# Tuning a nanobody against an archaeal elongation factor

The target is the guanine nucleotide exchange domain of an archaeal translation elongation factor EF1B: MGKAALIYAVRPDGPDVDMDKLEECIRGVPYFETLEKKPFIYGMEQIIATFILDDKDPKSDPDSVEKQLSETEGVSSIEQLALTLI

The starting nanobody, numbered sequentially along its chain, is: QVQLVESGGGLVQAGGSLRLSCAASGSISDNYPAGWYRQAPGKERELVAAIYVDGRTNYADSVKGRFTISRDNAKNTVYLQMNSLKPEDTAVYYCNFVLLAGVGTGESDKTYWGKGTPVTVSS

Predicted starting complex, target first:
Amino acid sequence: MGKAALIYAVRPDGPDVDMDKLEECIRGVPYFETLEKKPFIYGMEQIIATFILDDKDPKSDPDSVEKQLSETEGVSSIEQLALTLI
Amino acid sequence: QVQLVESGGGLVQAGGSLRLSCAASGSISDNYPAGWYRQAPGKERELVAAIYVDGRTNYADSVKGRFTISRDNAKNTVYLQMNSLKPEDTAVYYCNFVLLAGVGTGESDKTYWGKGTPVTVSS
């Protein structure tokens, strides 16, 4: 009962961002579970990324995931869509 | 709250030109991508032109070489210069601003649409 699904929308800063490389970077973030590309704006895509956190792991927190996503090259904005106990 | 007001539409003969303007009310950040869409009767709304935060632009194939999007950040205004107009360009034109929240702010991006400005190109 100590697990949570954390979902982010990760949005590129321009049309020239290599979305396949961005996917690879996101897959390397700790607690990564899955991702999906979805339409964004003006012909760009966004990545909807899901992470599984464990509240018994002190390093497993949303802020650490958000920080790594925010530091990824080519990212202009991120939005937490959900944090749901599972 | 931000409101977008389009102007510059109207009736024009084929081969003519129009310049659409889209001004944002109030104070907003200078860092926003913006675009123009159009919707003809019975058709889906389509992206016509976009300008990104860094000033790069993108155009629908049907308007490349004829339309130019530009931005004046001091006035929070986006323009669409439409040259060599064709009857197929007849539509309601809508401007769109996306105010990016950035990273680590906890805020969401904010999307705004204008009410539309009709353009009719007669043959």
């Amino acid at each position: 009962m100590g697990k949570a699904a954390l979902i982010y929308a990760v949005r590129p800063d321009g049309p020239d961002v290599d979305m396949d490389k961005l996917e690879e970077c996101i897959r390397g973030v700790p607690y990564f579970e899955t991702l999906e590309k979805k339409p964004f704006i003006y012909g760009m895509e966004q990545i909807i990324a899901t992470f599984i956190l464990d509240d018994k792991d002190p390093k497993s927190d949303p802020d650490s995931v958000e920080k790594q996503l925010s530091e990824t090259e080519g990212v202009s904005s991120i939005e937490q869509l959900a944090l749901t106990l599972i | 709250q931000v409101q977008l007001v389009e102007s510059g539409g109207g009736l024009v003969q084929a081969g003519g030109s129009l310049r659409l303007s889209c001004a944002a009310s109030g104070s907003i950040s200078d860092n926003y991508p913006a675009g123009w869409y159009r919707q003809a009767p019975g058709k889906e709304r389509e992206l016509v032109a976009a300008i990104y935060v860094d000033g790069r632009t993108n155009y629908a194939d049907s308007v490349k070489g004829r339309f130019t999007i530009s931005r004046d950040n001091a006035k929070n205004t986006v323009y669409l210069q439409m040259n060599s107009l064709k009857p197929e360009d007849t539509a309601v034109y809508y401007c769109n601003f996306v105010l990016l929240a950035g990273v680590g702010t906890g805020e969401s991006d904010k999307t705004y649409w204008g009410k539309g400005t009709p353009v009719t190109v007669s043959s």

The site combines loop residues (Pro15, Asp16, Tyr42) with strand residues (Arg11, Ile41, Met44, Ser77 to Glu79). The nanobody's three CDR loops and framework surround target Tyr42, while CDR3 also reaches Arg11 and Glu79.

Every structure and binding outcome here comes from computation rather than experiment. Each step is compared with the parent sequence, meaning the best design so far.

## 1. Glycine 102 to proline

Binder Gly102, in CDR3, grazes target Ser76, Ser77 and Ile78. Is the proline variant predicted to be better, worse or tied?

Worse, and the swap is dropped. No reliable pose emerges, so the cause is uncertain, but proline may restrict a backbone that needs to bend here.

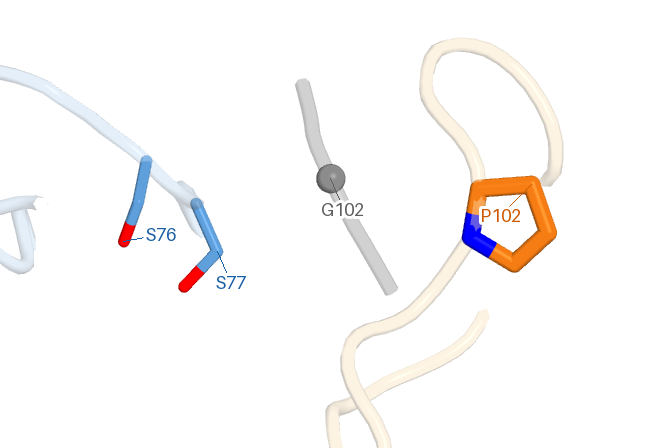
Glycine 102 to proline, overlaid on the parent's pose near Ser76 and Ser77, with the old side chain gray, the new one orange and target residues blue. In every panel, a dashed line is a polar contact in that particular model; the text follows the consensus of the predictions, so the two can differ.

## 2. Serine 108 to aspartate

Binder Ser108, in CDR3, hydrogen-bonds to target Glu79. Does aspartate leave predicted binding intact?

No, it impairs it, and serine stays. The model cannot place this variant confidently. A negative charge facing Glu79 probably turns an attraction into a repulsion.

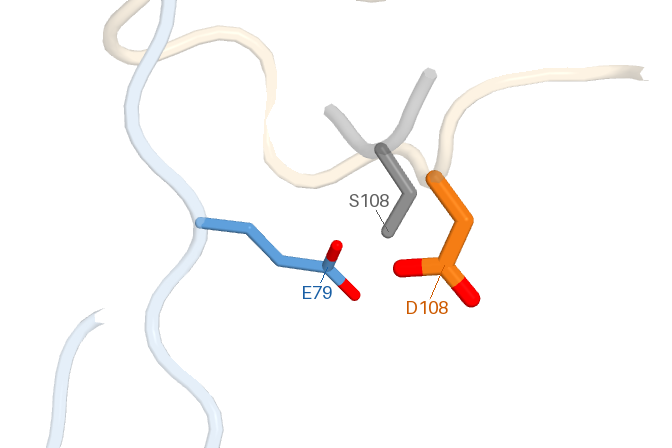
Serine 108 to aspartate, with target Glu79.

## 3. Glutamate 107 to phenylalanine

Binder Glu107, in CDR3, only brushes target Ile78. Is phenylalanine predicted to strengthen or weaken binding?

It is predicted to weaken it, so the parent stands. With no dependable pose, one can only suspect that a large hydrophobic ring disturbs this loop.

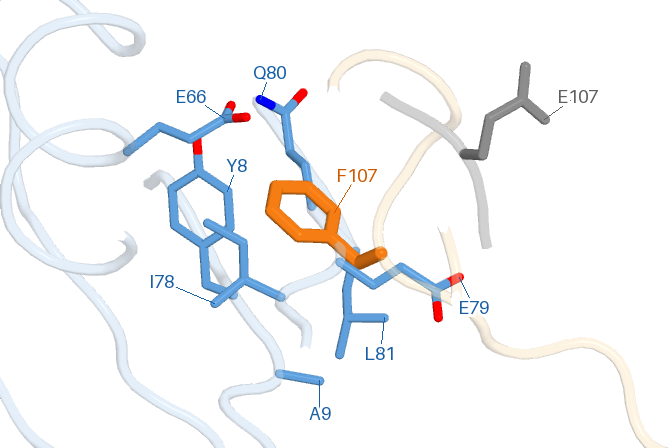
Glutamate 107 to phenylalanine, overlaid on the parent's pose near target Glu66 and Ile78 to Leu81.

## 4. Aspartate 54 to asparagine

Binder Asp54, in CDR2, makes no lasting contact with the target. Does the asparagine variant deserve priority?

Yes, predicted binding rises sharply, and this becomes the parent sequence. Asn54 hydrogen-bonds to target Asp13 and Asp16. Both it and binder Val53 rest against Asp13 and pair with its backbone, while binder Tyr52 gains contact with target Gly14. Binder Val103 loses touch with target Ser77. Replacing a negative charge with a similarly sized hydrogen-bond donor probably lets CDR2 settle against this acidic loop.

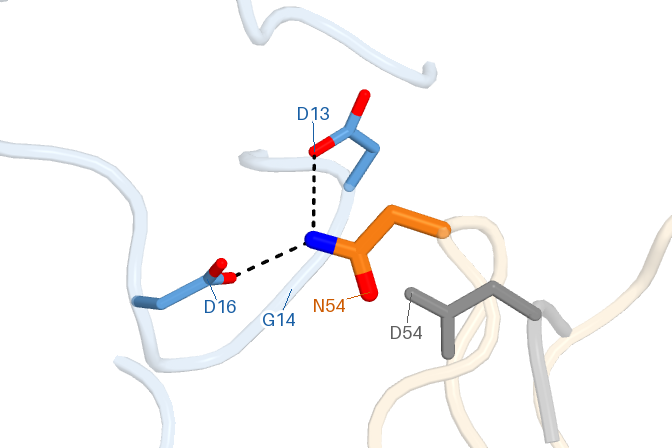
Aspartate 54 to asparagine, with target Asp13, Gly14 and Asp16.

## 5. Tyrosine 52 to glutamine

Binder Tyr52, in CDR2, lies against target Gly14, Pro15, Tyr42 and Met44, and hydrogen-bonds to the Tyr42 backbone. How does glutamine rank: better, worse or tied?

Far worse in the prediction, with no trustworthy pose, so tyrosine stays. Glutamine can form hydrogen bonds but presumably cannot replace the ring's broad surface.

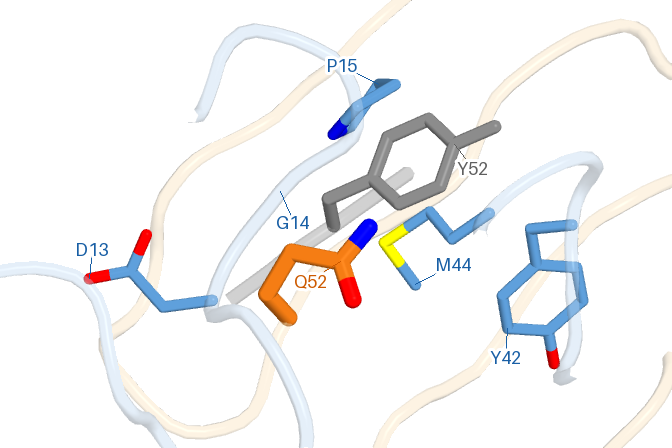
Tyrosine 52 to glutamine, with target Asp13 to Pro15, Tyr42 and Met44.

## 6. Alanine 50 to glycine

Binder Ala50, in CDR2, sits against target Tyr42. Does modelled binding survive a swap to glycine?

It suffers badly, and the swap is discarded. Gly50 hardly reaches Tyr42, and binder Val53 no longer rests on target Asp13, although binder Asn58 gains a hydrogen bond to the Tyr42 backbone. Losing the methyl group probably leaves a gap and loosens CDR2.

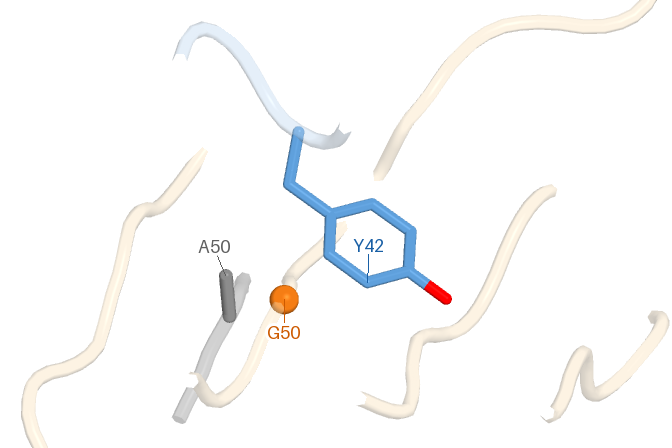
Alanine 50 to glycine, with target Tyr42.

## 7. Tyrosine 52 to valine

Binder Tyr52 spans target Gly14, Pro15, Tyr42 and Met44. Is valine expected to strengthen or weaken binding?

It is expected to weaken it greatly, so the parent is unchanged. Val52 reaches only Met44, and binder Val53 and Asn54 lose their backbone pairing with target Asp13. New contacts from binder Asn58 and Leu100 do not compensate. The ring seems to hold the neighboring residues in place too.

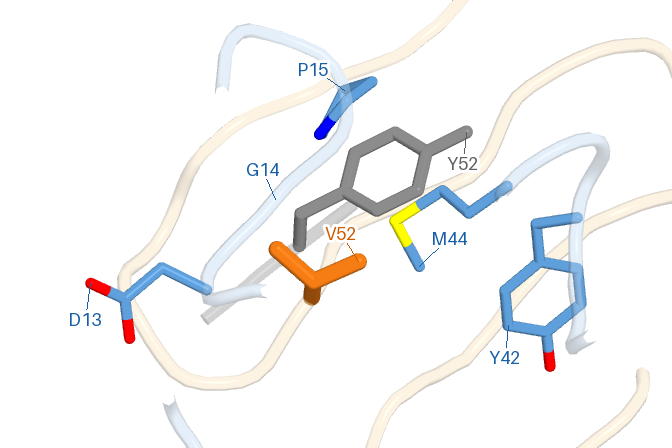
Tyrosine 52 to valine, with target Asp13 to Pro15, Tyr42 and Met44.

## 8. Glycine 102 to lysine and serine 108 to arginine

In the current parent's CDR3, Gly102 has no stable target contact, and Ser108 hydrogen-bonds to target Glu79. Should this double swap be prioritized?

Yes, predicted binding rises, and both swaps enter the parent sequence. Arg108 lies along Glu79 and forms a salt bridge with it, while Lys102 finds no consistent partner. Positive charge plausibly suits this acidic surface, in keeping with step 2, but neither swap is tested alone, so neither can take the credit.

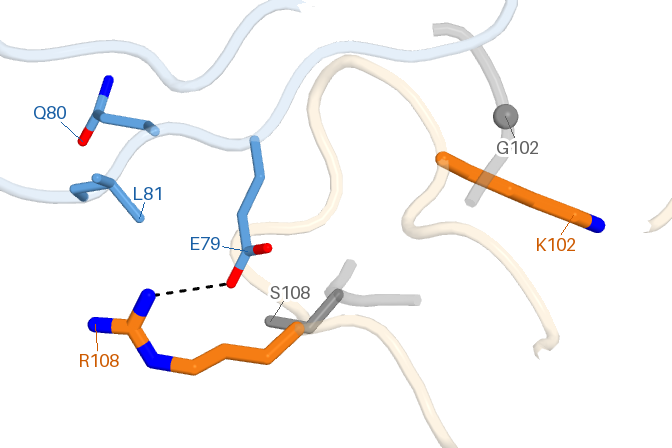
Glycine 102 to lysine and serine 108 to arginine, with target Glu79, Gln80 and Leu81.

## 9. Tyrosine 52 to phenylalanine

Binder Tyr52 combines ring contacts with a hydrogen bond to the target's Tyr42 backbone. Is phenylalanine predicted to be better, worse or a tie?

Worse, though less so than glutamine or valine, and tyrosine remains. Phe52 still touches target Gly14, Pro15, Tyr42 and Met44, but the hydrogen bond is gone, and a new one from binder Asn31 to the target's Ser76 backbone does not make up for it. This suggests that the hydroxyl contributes alongside the ring.

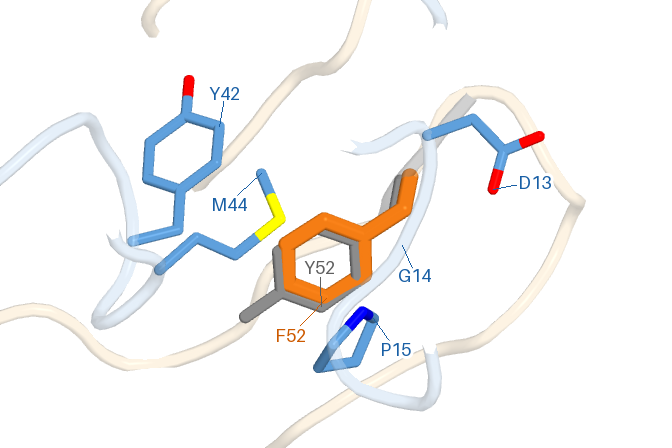
Tyrosine 52 to phenylalanine, with target Asp13 to Pro15, Tyr42 and Met44.

## 10. Tyrosine 52 to isoleucine

Binder Tyr52 bridges the target's Pro15 and Tyr42 loops. Does isoleucine preserve predicted binding?

No, it impairs it severely and is set aside. Ile52 merely skims target Asp13 and Met44, and binder Val53 loses its hold on Asp13 and Ser76, despite gains at binder Asn58, Leu100 and Arg108. A branched side chain apparently cannot cover the same ground as a flat ring.

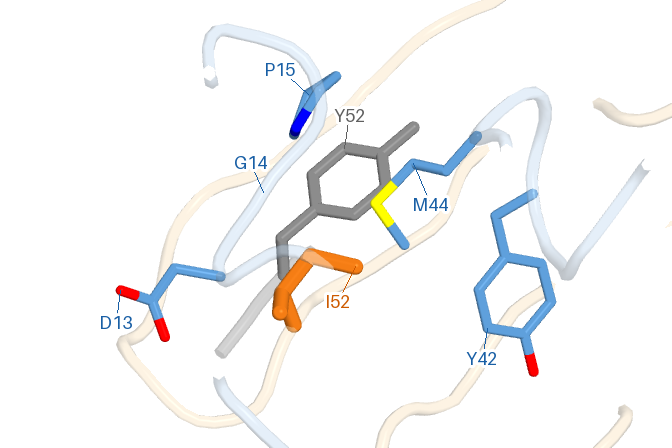
Tyrosine 52 to isoleucine, with target Asp13 to Pro15, Tyr42 and Met44.

## 11. Tyrosine 52 to leucine

Binder Tyr52 still contacts target Gly14, Pro15, Tyr42 and Met44. Would leucine strengthen or weaken modelled binding?

It weakens it greatly in the model, and the parent stands. Leu52 keeps only Met44, and binder Val53 again lets go of target Asp13 and Ser76. Binder Asn54 and Arg56 form new polar contacts with Asp13, as does Asn58 with Tyr42. Even so, hydrophobicity without the ring's shape appears insufficient.

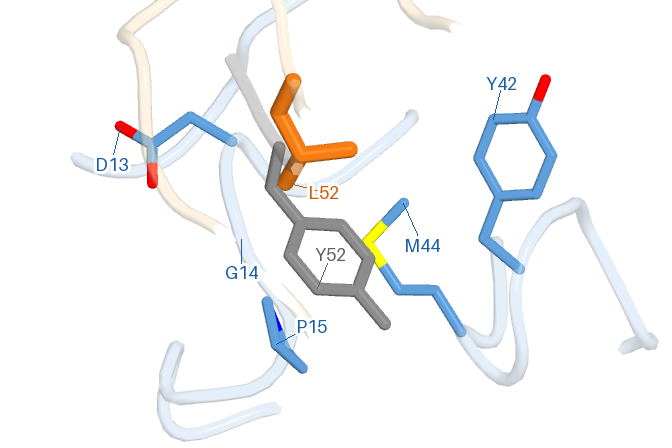
Tyrosine 52 to leucine, with target Asp13 to Pro15, Tyr42 and Met44.

## 12. Glutamate 107 to aspartate

Binder Glu107 now makes only glancing contact with target Glu79. Is there reason to prioritize aspartate?

No particular reason: predicted binding is about the same, and glutamate stays. Asp107 is equally peripheral. Shortening the side chain while keeping its charge probably disturbs little, unlike the ring in step 3.

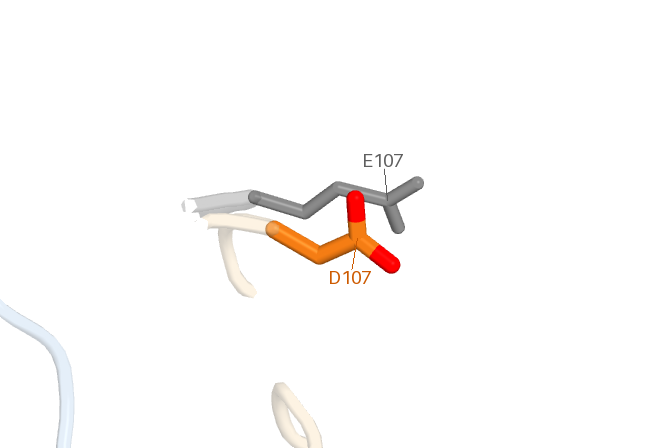
Glutamate 107 to aspartate, with no target residue close enough to draw.

## 13. Asparagine 96 to tyrosine

Binder Asn96, at the base of CDR3, nestles against target Tyr42 and hydrogen-bonds to it through both backbone and side chain. Is tyrosine better, worse or tied?

Far worse by prediction, and it is not kept. No convincing pose is found. A bulky, rigid ring may crowd the space that Tyr42 occupies.

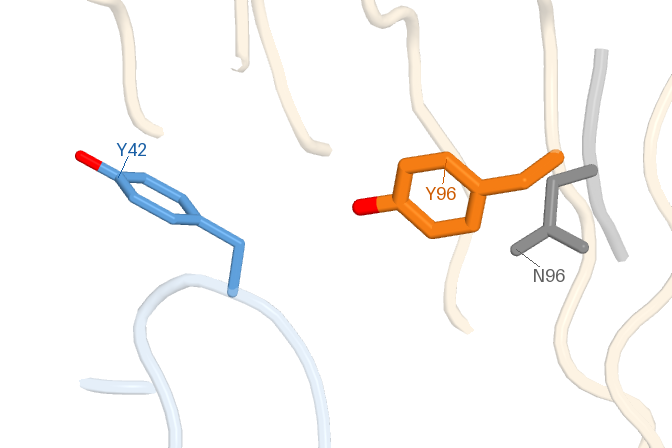
Asparagine 96 to tyrosine, with target Tyr42.

## 14. Valine 103 to glycine

Binder Val103, in CDR3, leans on target Glu66, Ser70 and Ile78. Does glycine leave predicted binding intact?

Yes, and it improves it, giving a new parent sequence. Gly103 forms a backbone-to-backbone hydrogen bond with Ile78. Binder Leu100 also meets target Phe40, and binder Thr105 hydrogen-bonds to target Gln80. Removing the side chain probably lets the loop approach the strand closely enough to pair with it.

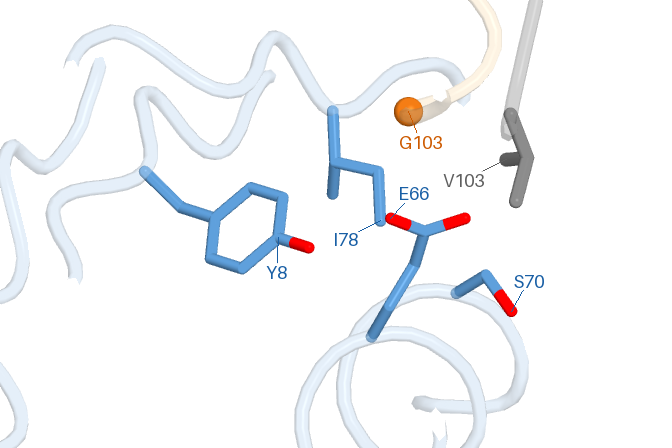
Valine 103 to glycine, with target Tyr8, Glu66, Ser70 and Ile78.

## 15. Aspartate 109 to glutamine

Binder Asp109, in CDR3, forms a salt bridge with target Arg11 but sits near the like-charged Glu79. Is glutamine predicted to strengthen or weaken binding?

Neither: predicted binding stays about level, so aspartate remains. Gln109 hydrogen-bonds to Arg11. Binder Ala101 pairs with the target's Ile78 backbone, while the Phe40 and Gln80 contacts from step 14 disappear. Losing an attraction and a repulsion together may roughly cancel out.

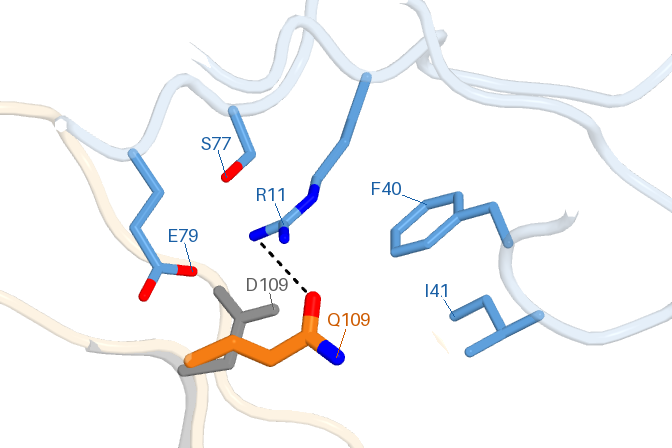
Aspartate 109 to glutamine, with target Arg11, Phe40, Ile41, Ser77 and Glu79.

## 16. Arginine 56 to glycine

Binder Arg56, in CDR2, rests on target Pro15 and Asp16 and forms a salt bridge with the latter. Should glycine be given priority?

Not especially, as predicted binding barely changes, and arginine stays. Gly56 has no persistent contact, while binder Ala101 and Lys102 gain hydrogen bonds to the target backbone at Ile78 and Ser76. The salt bridge may be worth little, or those gains may offset its loss.

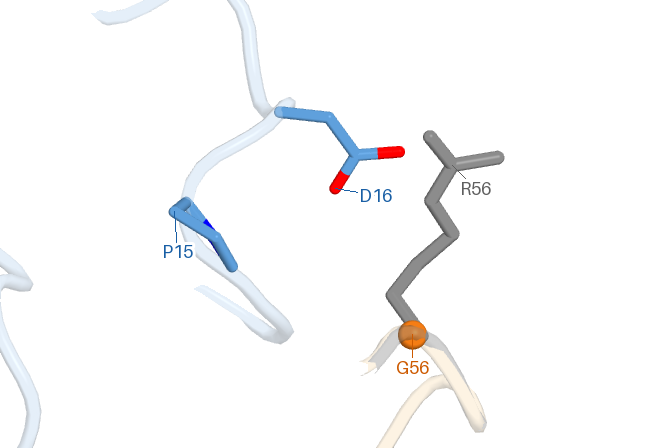
Arginine 56 to glycine, with target Pro15 and Asp16.

## 17. Asparagine 96 to glutamine

Binder Asn96 touches target Tyr42 and hydrogen-bonds to it through backbone and side chain. Is glutamine predicted to be better, worse or tied?

Better, and the swap is kept. Gln96 retains the close contact and side-chain hydrogen bond but loses the backbone one. Binder Ala101 and Lys102 bond to the target backbone at Ile78 and Ser76, yet they also do so in the tie at step 16, so the contacts do not fully explain the gain. A longer, flexible amide may fit where a ring does not.

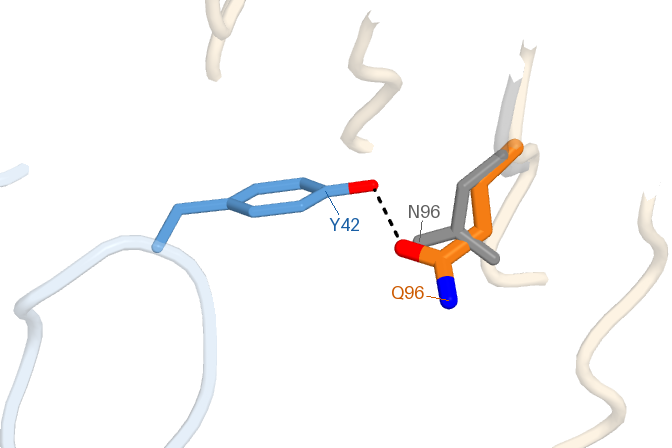
Asparagine 96 to glutamine, with target Tyr42.

## The resulting design

The best design overall comes from step 17: QVQLVESGGGLVQAGGSLRLSCAASGSISDNYPAGWYRQAPGKERELVAAIYVNGRTNYADSVKGRFTISRDNAKNTVYLQMNSLKPEDTAVYYCQFVLLAKGGTGERDKTYWGKGTPVTVSS

It carries aspartate 54 to asparagine, asparagine 96 to glutamine, glycine 102 to lysine, valine 103 to glycine and serine 108 to arginine. It is predicted to bind far better than the starting nanobody, with a confidently modelled interface.

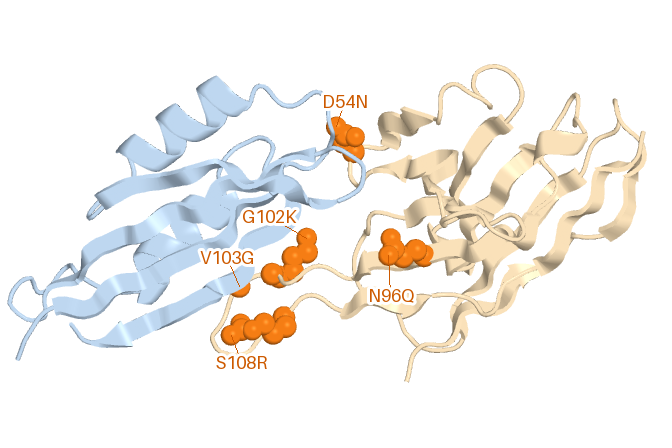
The final complex, with the target pale blue, the binder pale orange and side chains that differ from the start as orange spheres.

## What this target wants from a binder

The predictions favor a snug enclosure for target Tyr42. That means tyrosine at binder position 52, for both ring and hydroxyl, alanine at 50, and an amide at 96, preferably glutamine. Binder Pro33, Gly35, Tyr37 and Leu47 complete the enclosure, though no swap tests them.

Against the target's acidic Asp13 to Asp16 loop, they favor neutral asparagine at binder position 54, the largest single gain. Along the Ser76 to Gln80 strand, they favor glycine at 103 with close backbone pairing, and the combination of Lys102 and Arg108. The salt bridges from binder positions 56 and 109 appear replaceable, and 107 accepts either acidic residue.

The predictions argue against aspartate at binder positions 54 and 108, where it faces target acids, and against nonaromatic residues at 52, glycine at 50, proline at 102 and bulky rings at 96 or 107.